Biochemist: The target is the transcriptional regulator MraZ: MSKEEAAFRGEYYQSIDPKGRIILPAKFRDVLSQRYDQNLIITKHLDKCLMAFPVAEWIVKENELKKLPTGRRDVRMLKRFYMASASECTLDRQSRIVIPPSLKQFAGLEKNIVIAGAIDHFEIWERELFCEFTGLDESIQDSEEMQAILNPLNF

The starting minibinder is: DLAELVDRLADIIRSILGKKYLEVSVSLYEDDGKLVLQFVFEEEDATGNPEDFTFIIAGENEEELEKKALKRLKAFKKSQ

Predicted complex (target, then binder):
Amino acid sequence: MSKEEAAFRGEYYQSIDPKGRIILPAKFRDVLSQRYDQNLIITKHLDKCLMAFPVAEWIVKENELKKLPTGRRDVRMLKRFYMASASECTLDRQSRIVIPPSLKQFAGLEKNIVIAGAIDHFEIWERELFCEFTGLDESIQDSEEMQAILNPLNF
Amino acid sequence: DLAELVDRLADIIRSILGKKYLEVSVSLYEDDGKLVLQFVFEEEDATGNPEDFTFIIAGENEEELEKKALKRLKAFKKSQ
Repeated sequence: MSKEEAAFRGEYYQSIDPKGRIILPAKFRDVLSQRYDQNLIITKHLDKCLMAFPVAEWIVKENELKKLPTGRRDVRMLKRFYMASASECTLDRQSRIVIPPSLKQFAGLEKNIVIAGAIDHFEIWERELFCEFTGLDESIQDSEEMQAILNPLNF
Repeated sequence: DLAELVDRLADIIRSILGKKYLEVSVSLYEDDGKLVLQFVFEEEDATGNPEDFTFIIAGENEEELEKKALKRLKAFKKSQ
């Protein structure tokens, strides 16, 4: 697989025991091996899920955050939210993701999990919340804001 | 429906494994028109250190995955 094709794609549904670890999908381990190293940065998302970035991709996000205006309180709060919760996580010998307990608790990662690819990173969700976000309803599809986004993309 | 399927397959895997094997995690996804089932669990070795085991099984439907998982786990348990 070429570097151009190596990306995090797909939805992976998991059922874990209460203290069980979250499985890194084999295809995602392949992406890390082909394009990155085996180190991940895991941080919070405003939608109450986790984001997991290869370190190289996280550095890109850090540089983008540095460019935001520093005089605004809301910007400083958002930077703190993403950067202070960011944690370097390693894979165990069976390629399971070792996530700090505080992050697991934040995202409600207890039993039913979905791992969703997002090209240059992936997301880790509690399943019912994930289903709410992927089940677009009429209010979202009918919004003028969403139509303005979708129409140029020719979807 | 993959969400419901992973729940059913996880129950089957846990039932086959029994209480000896702990911290079971089961993952299900679709790849190239086939279903792929991955599961991981632990057994504590004689020195008290955990040992992890991983299985990956592909099949076209739930029945095939269940049969393959049973076959693989029976062979695994015999080797223990």

Structural biologist: Every structure and outcome here is a computed prediction, with no binding measurements behind it.

Biochemist: The first design makes binder substitutions D7→R and R14→E in helix 1, D31→E in strand 1 and E42→Q in strand 2. The original residues form salt bridges with target R127, D17, K27 and the R21/R96 pair, respectively. Can this variant out-bind the starting design?

Structural biologist: No, it is predicted to fall far short, with no reliable placement on MraZ. Reversing two paired charges and neutralizing another probably spoils the electrostatic match.

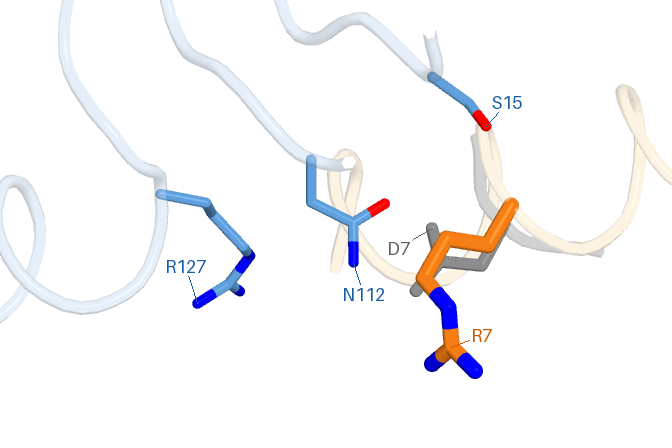
Binder D7→R is shown with target S15, N112 and R127, the old side chain gray, the new one orange and target residues blue. In every panel, a dashed line is a polar contact in that particular model; the discussion ignores those that don't recur across predictions.

Biochemist: Take D7→Y, R14→K, V24→F and D52→N. Binder D7, R14 and strand 3's D52 pair with target R127, D17 and R96, while loop residue V24 hydrogen-bonds to target D17 through its backbone. Is this variant predicted to be the better binder?

Structural biologist: No, predicted much worse. Y7 rests against target S15, N112 and R127, N52 hydrogen-bonds to target R96, and K14 and F24 still reach target D17. Giving up two salt bridges may contribute, though no substitution is isolated.

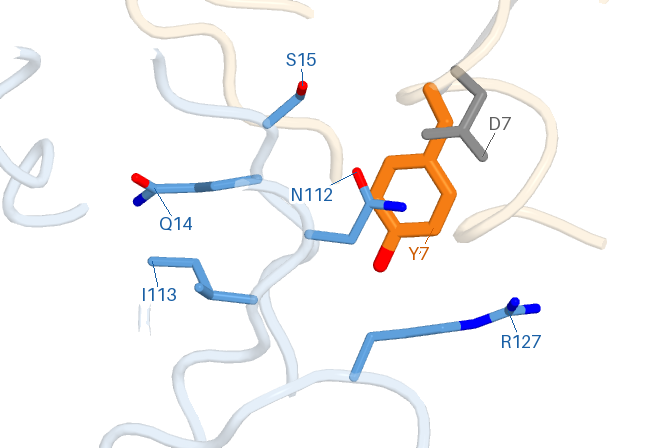
Binder D7→Y is shown with target S15, N112 and R127.

Biochemist: In helix 1, binder L2 leans on target Y13. How is L2→M expected to bind relative to the current lead?

Structural biologist: Likely impaired. Methionine touches the same tyrosine, so the contacts don't explain the drop.

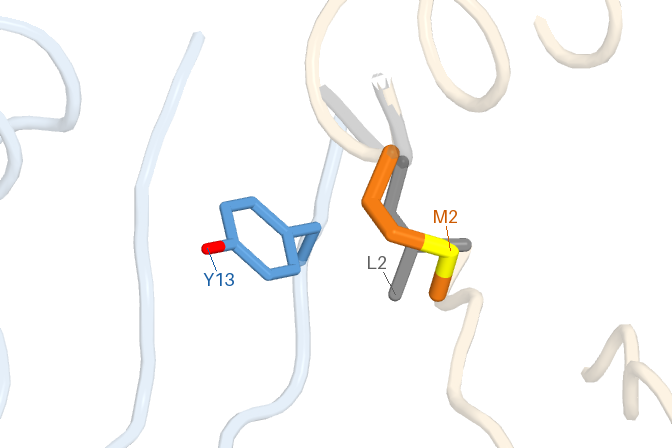
Binder L2→M is shown with target Y13.

Biochemist: Binder Q38, in strand 2, lies against target I23. If Q38→E were built, would it beat the current lead?

Structural biologist: Probably not; they're predicted to be even. E38 keeps that contact, hydrogen-bonds to the backbone of target A26 and pairs with target R29. The cost of stripping water from the charges may offset the gain. The starting design remains the lead.

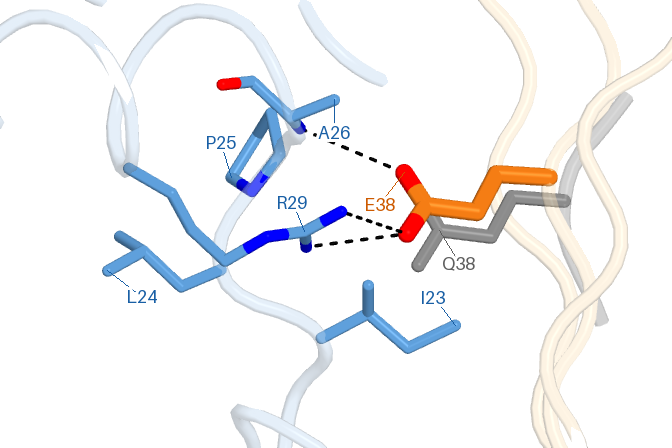
Binder Q38→E is shown with target I23, A26 and R29.

Biochemist: Now A3→P, E4→D and A10→R in helix 1, with S25→T in strand 1. A3 touches target Y13 and R127, E4 has no steady partner, and A10 grazes target S15. S25 contacts target I16, I23 and the R21 backbone. Can this variant out-bind the current lead?

Structural biologist: No, it falls well short in the prediction. P3 keeps its contacts and D4 gains none, but R10 approaches positively charged target K111, and T25 retains only target I23. Binder R14 also loses target S15 and D17. Charge repulsion and a poorly fitting branched threonine are plausible causes.

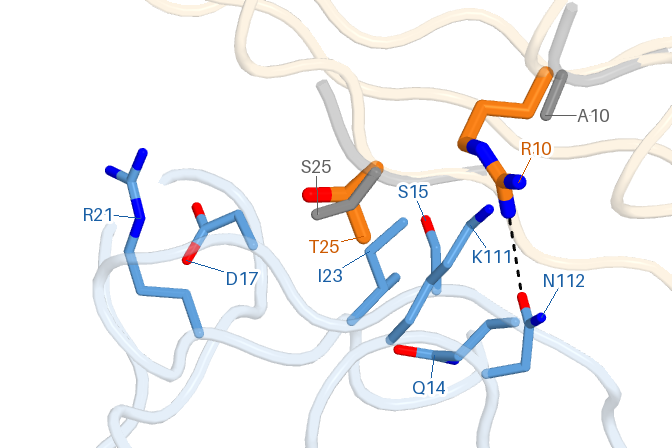
Binder S25→T and A10→R are shown with target S15, R21, I23 and K111.

Biochemist: Consider L2→M, R14→A, S27→A and D52→A. On the target, binder L2 touches Y13, R14 engages S15 and D17, S27 meets Q14, and D52 contacts Q94 and R96 near the like-charged D92. Is this predicted to bind better?

Structural biologist: No, predicted worse. M2 and A27 keep their partners, A14 has none, and A52 holds only target Q94. The lost salt bridges may outweigh any relief from repulsion.

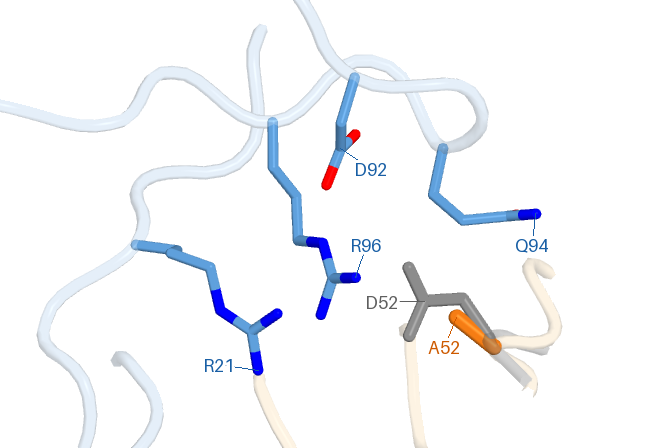
Binder D52→A is shown with target D92, Q94 and R96.

Biochemist: What is the expected outcome of R14→A alone, replacing the arginine that reaches target S15 and D17?

Structural biologist: Likely greatly impaired relative to the current lead, and no dependable complex emerges. That suggests the long polar side chain helps position the binder. Why the previous design tolerates the same substitution better is unclear.

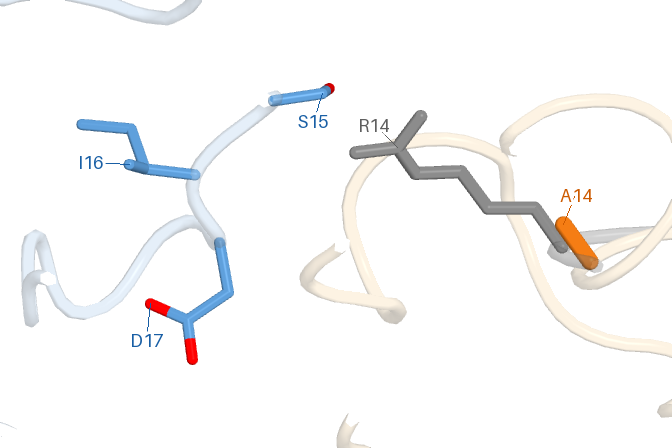
Binder R14→A is shown with target S15, I16 and D17.

Biochemist: Next are E23→Y, S25→N, Q38→E and K74→R. Loop residue E23 contacts target D17 and K19, S25 meets target I16, R21 and I23, and Q38 also touches that I23. K74, in helix 2, has no steady contact. If built, would this beat the current lead?

Structural biologist: Most likely, yes; it is predicted to bind better, and all four substitutions carry forward. N25 keeps serine's contacts and adds a hydrogen bond to the backbone of target D17, while E38 pairs with target R29. Y23 only brushes the target, R74 stays uninvolved, and binder R14 and V24 lose their bonds to target D17. Since Q38→E alone ties, asparagine's longer reach is an attractive explanation, but it isn't tested separately.

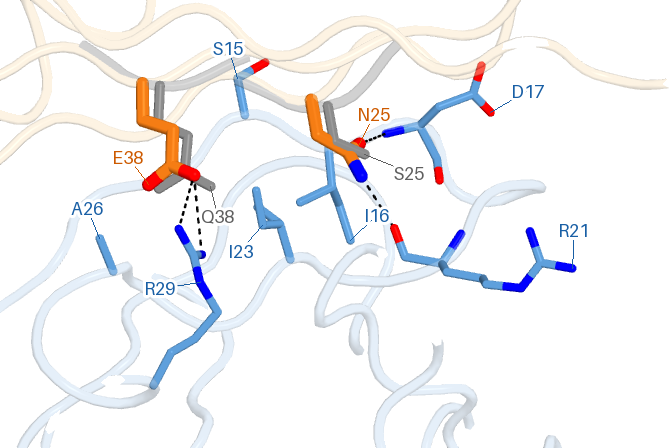
Binder S25→N and Q38→E are shown with target D17, R21, I23 and R29.

Biochemist: On that lead come L2→F, A3→S, V6→I and Y29→R. The three helix residues gather around target Y13, and Y29 in strand 1 lies against target Y12. Can this variant out-bind the current lead?

Structural biologist: No, it is expected to fall far short, and its position on the target is uncertain. Larger or more polar side chains may disturb the fit around the two tyrosines.

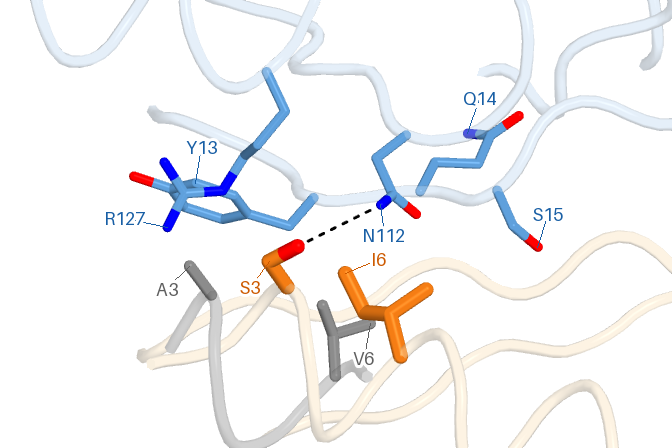
Binder V6→I and A3→S are shown with target Y13, Q14 and R127.

Biochemist: Binder V26, in strand 1, pairs backbone to backbone with target S15. Is V26→L predicted to be the better binder?

Structural biologist: Yes, predicted better, so it becomes the current lead. Leucine keeps the hydrogen bond and also packs against that serine. Neighboring binder N25 and S27 gain contacts with target D17 and I23, though binder V6 loses target Q14. The longer side chain probably fills space beside the paired strands.

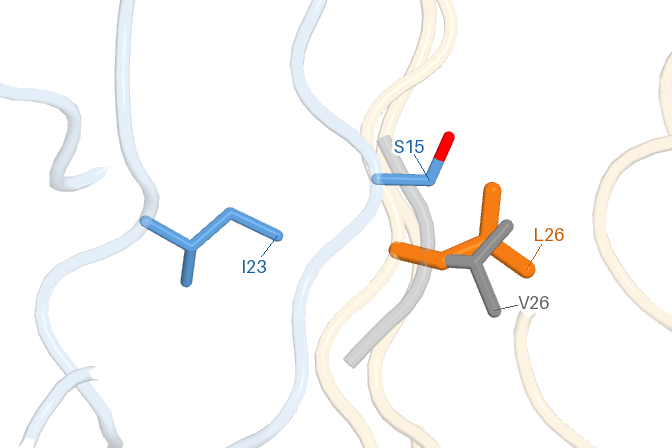
Binder V26→L is shown with target S15 and I23.

Biochemist: Binder D52 now touches target R93 and Q94, forming a salt bridge with the arginine. What is expected of D52→A relative to the current lead?

Structural biologist: Likely comparable, so it isn't kept. A52 still touches target Q94, which gains a contact with binder V40 and loses a hydrogen bond to binder F53. This salt bridge appears dispensable.

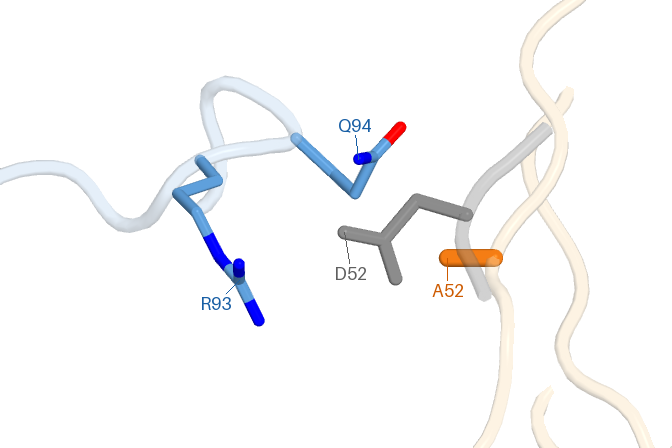
Binder D52→A is shown with target R93 and Q94.

Biochemist: Try A3→S, D7→N, L28→V and V40→I. A3 touches target Y13 and R127, D7 pairs with that arginine, L28 bonds to the backbone of target Y13, and V40 in strand 2 meets target I23 and R96. If built, would it beat the current lead?

Structural biologist: Probably not; it is predicted to fall short. V28 keeps the backbone bond and I40 adds target Q94, but S3 loses target Y13, and N7 trades the salt bridge for a hydrogen bond to target N112. A looser hold by helix 1 may be responsible.

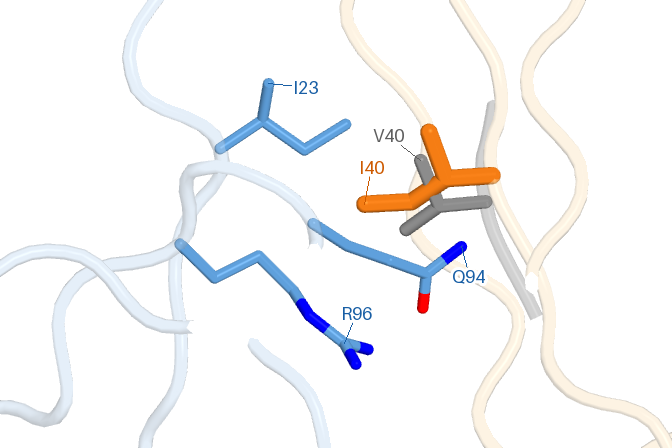
Binder V40→I is shown with target I23, Q94 and R96.

Biochemist: In strand 2, the backbone of binder F41 hydrogen-bonds to target Q94. Can F41→E out-bind the current lead?

Structural biologist: No, its predicted binding falls far short. E41 only skims target Q94 and R96, and binder F53 also loses its bond to that glutamine. The phenyl ring may support the binder's own fold in a way a charged group cannot.

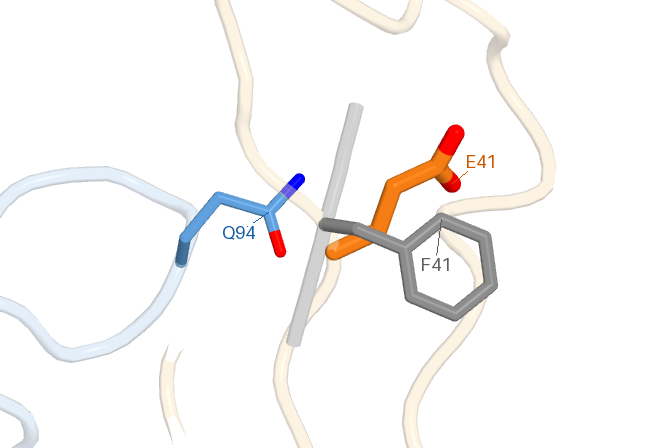
Binder F41→E is shown with target Q94.

Biochemist: What about D7→Q, Y23→K, E38→Y and E42→S? The three acids pair with target R127, R29 and R21/R96, while Y23 now contacts target D17, K19 and R96. Is this predicted to bind better?

Structural biologist: No, predicted far worse, with no convincing bound arrangement. Removing three acids that face arginines probably costs too much attraction, though their separate shares are unknown.

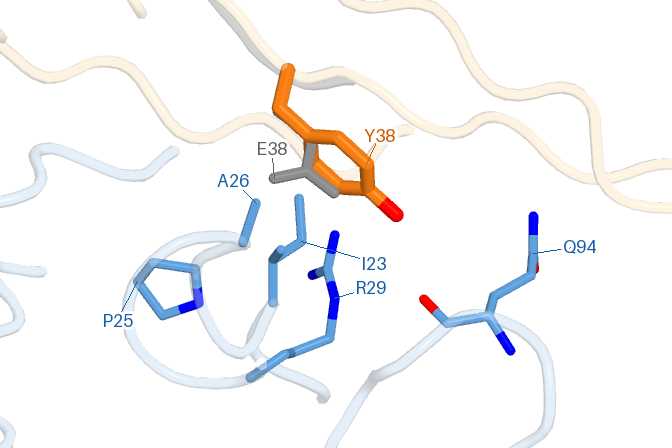
Binder E38→Y, overlaid on the earlier design's pose, is shown with target I23, A26 and R29.

Biochemist: Another design has L2→F, L26→F, E42→S and P50→K. L2 touches target Y13, L26 meets target S15, E42 bridges target R21 and R96, and P50 in strand 3 grazes target R93. What is the expected outcome?

Structural biologist: Likely impaired relative to the current lead. F2 and K50 keep similar contacts, F26 hydrogen-bonds to target S15 without packing against it, and S42 exchanges both salt bridges for a hydrogen bond to target Q94. Binder V6 and R14 lose their partners too. The missing charge may matter, or the bulkier rings may nudge helix 1 away.

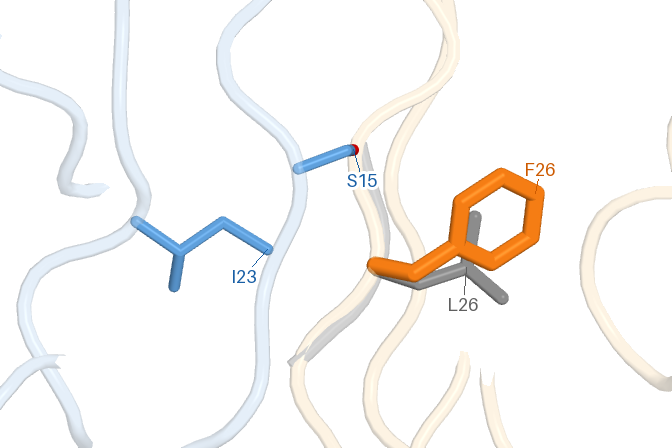
Binder L26→F is shown with target S15 and I23.

Biochemist: Binder Y29 rests on target Y12. Assuming Y29→F were built, would it beat the current lead?

Structural biologist: Probably not; the prediction has them even, and tyrosine stays. F29 makes the same contact, suggesting the hydroxyl adds little.

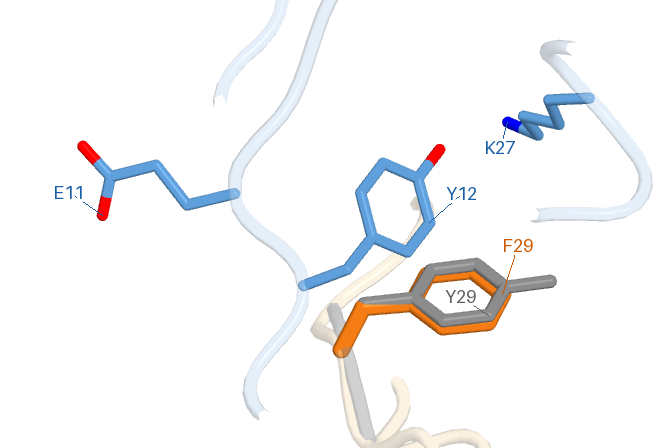
Binder Y29→F is shown with target E11, Y12 and K27.

Biochemist: Binder A3 sits against target Y13 and R127, its backbone bonding to the arginine. Can A3→D out-bind the current lead?

Structural biologist: No, it is predicted to fall short. The contacts are unchanged and offer no explanation. Aspartate gains no salt bridge, so it may be an uncompensated charge in a snug spot.

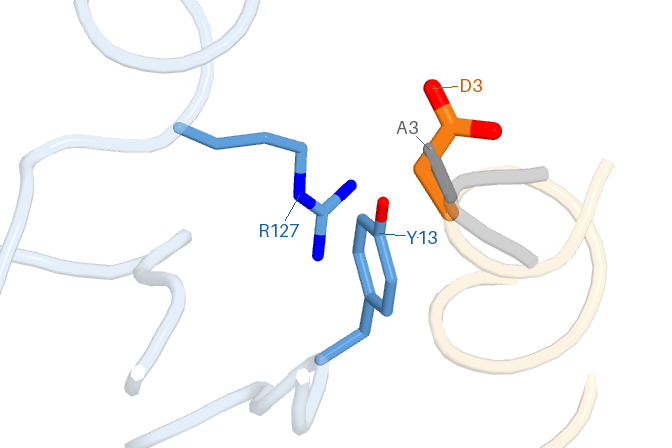
Binder A3→D is shown with target Y13 and R127.

Biochemist: Take Y23→K, L28→Y, P50→L and D52→E. Y23 contacts target D17, K19 and R96, L28 pairs with the backbone of target Y13, P50 brushes target R93, and D52 forms a salt bridge with it. Is this predicted to be the better binder?

Structural biologist: No, predicted much worse, without a trustworthy complex to inspect. Lysine might repel target K19, or the bulky Y28 might disrupt strand pairing.

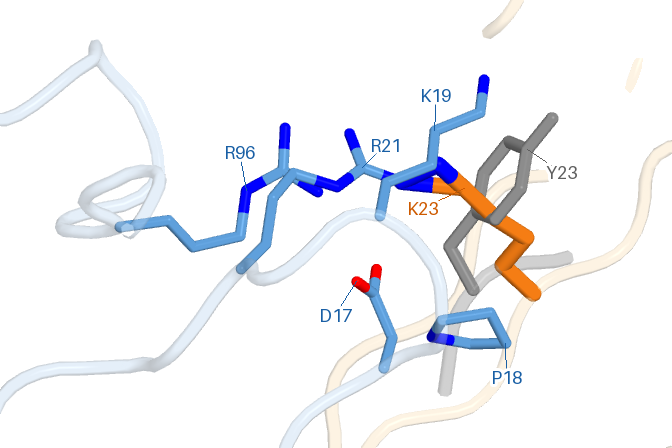
Binder Y23→K is shown with target D17, K19, R21 and R96.

Biochemist: Consider D7→R, D31→H, V40→T and D52→E. The aspartates pair with target R127, K27 and R93, and V40 touches target I23 and R96. How is this expected to compare with the current lead?

Structural biologist: Likely severely impaired, and the binder finds no well-defined position. Arginine facing target R127 is one suspect, alongside the lost acid at binder position 31 and the added polarity at 40.

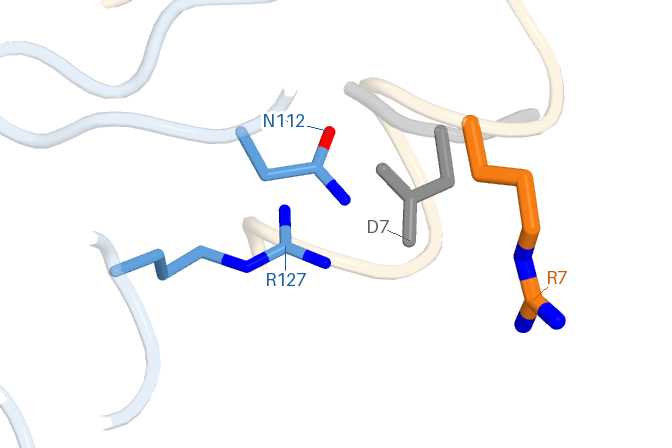
Binder D7→R, overlaid on the earlier design's pose, is shown with target N112 and R127.

Biochemist: Which design is best overall?

Structural biologist: The one carrying E23→Y, S25→N, V26→L, Q38→E and K74→R, which is predicted to bind better than the start: DLAELVDRLADIIRSILGKKYLYVNLSLYEDDGKLVLEFVFEEEDATGNPEDFTFIIAGENEEELEKKALKRLRAFKKSQ

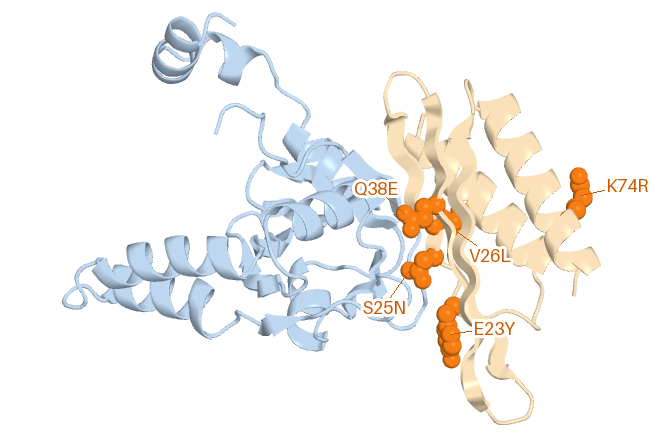
The whole final complex is shown with the target pale blue, the binder pale orange and side chains that differ from the start as orange spheres.

Biochemist: What does MraZ want from a binder?

Structural biologist: The predictions favor a binder strand whose backbone at positions 26 and 28 pairs with target S15 and Y13. Leucine at 26 is the one individually isolated gain, while asparagine at 25, reaching the target's backbone, belongs to a favorable combination. Either tyrosine or phenylalanine suits binder position 29. Around target Y13, they favor the binder's nonpolar L2, small A3 and V6, with arginine kept at 14 and phenylalanine at 41.

They also favor acids at binder positions 7, 31 and 42, facing target R127, K27 and R21/R96, although that evidence comes from combined substitutions. Not every salt bridge pays, since adding one at binder position 38 or removing one at 52 leaves predicted binding about level. The predictions argue against reversing paired charges, removing several acids together, trimming binder R14 to alanine, or putting an acid at binder position 3 or 41.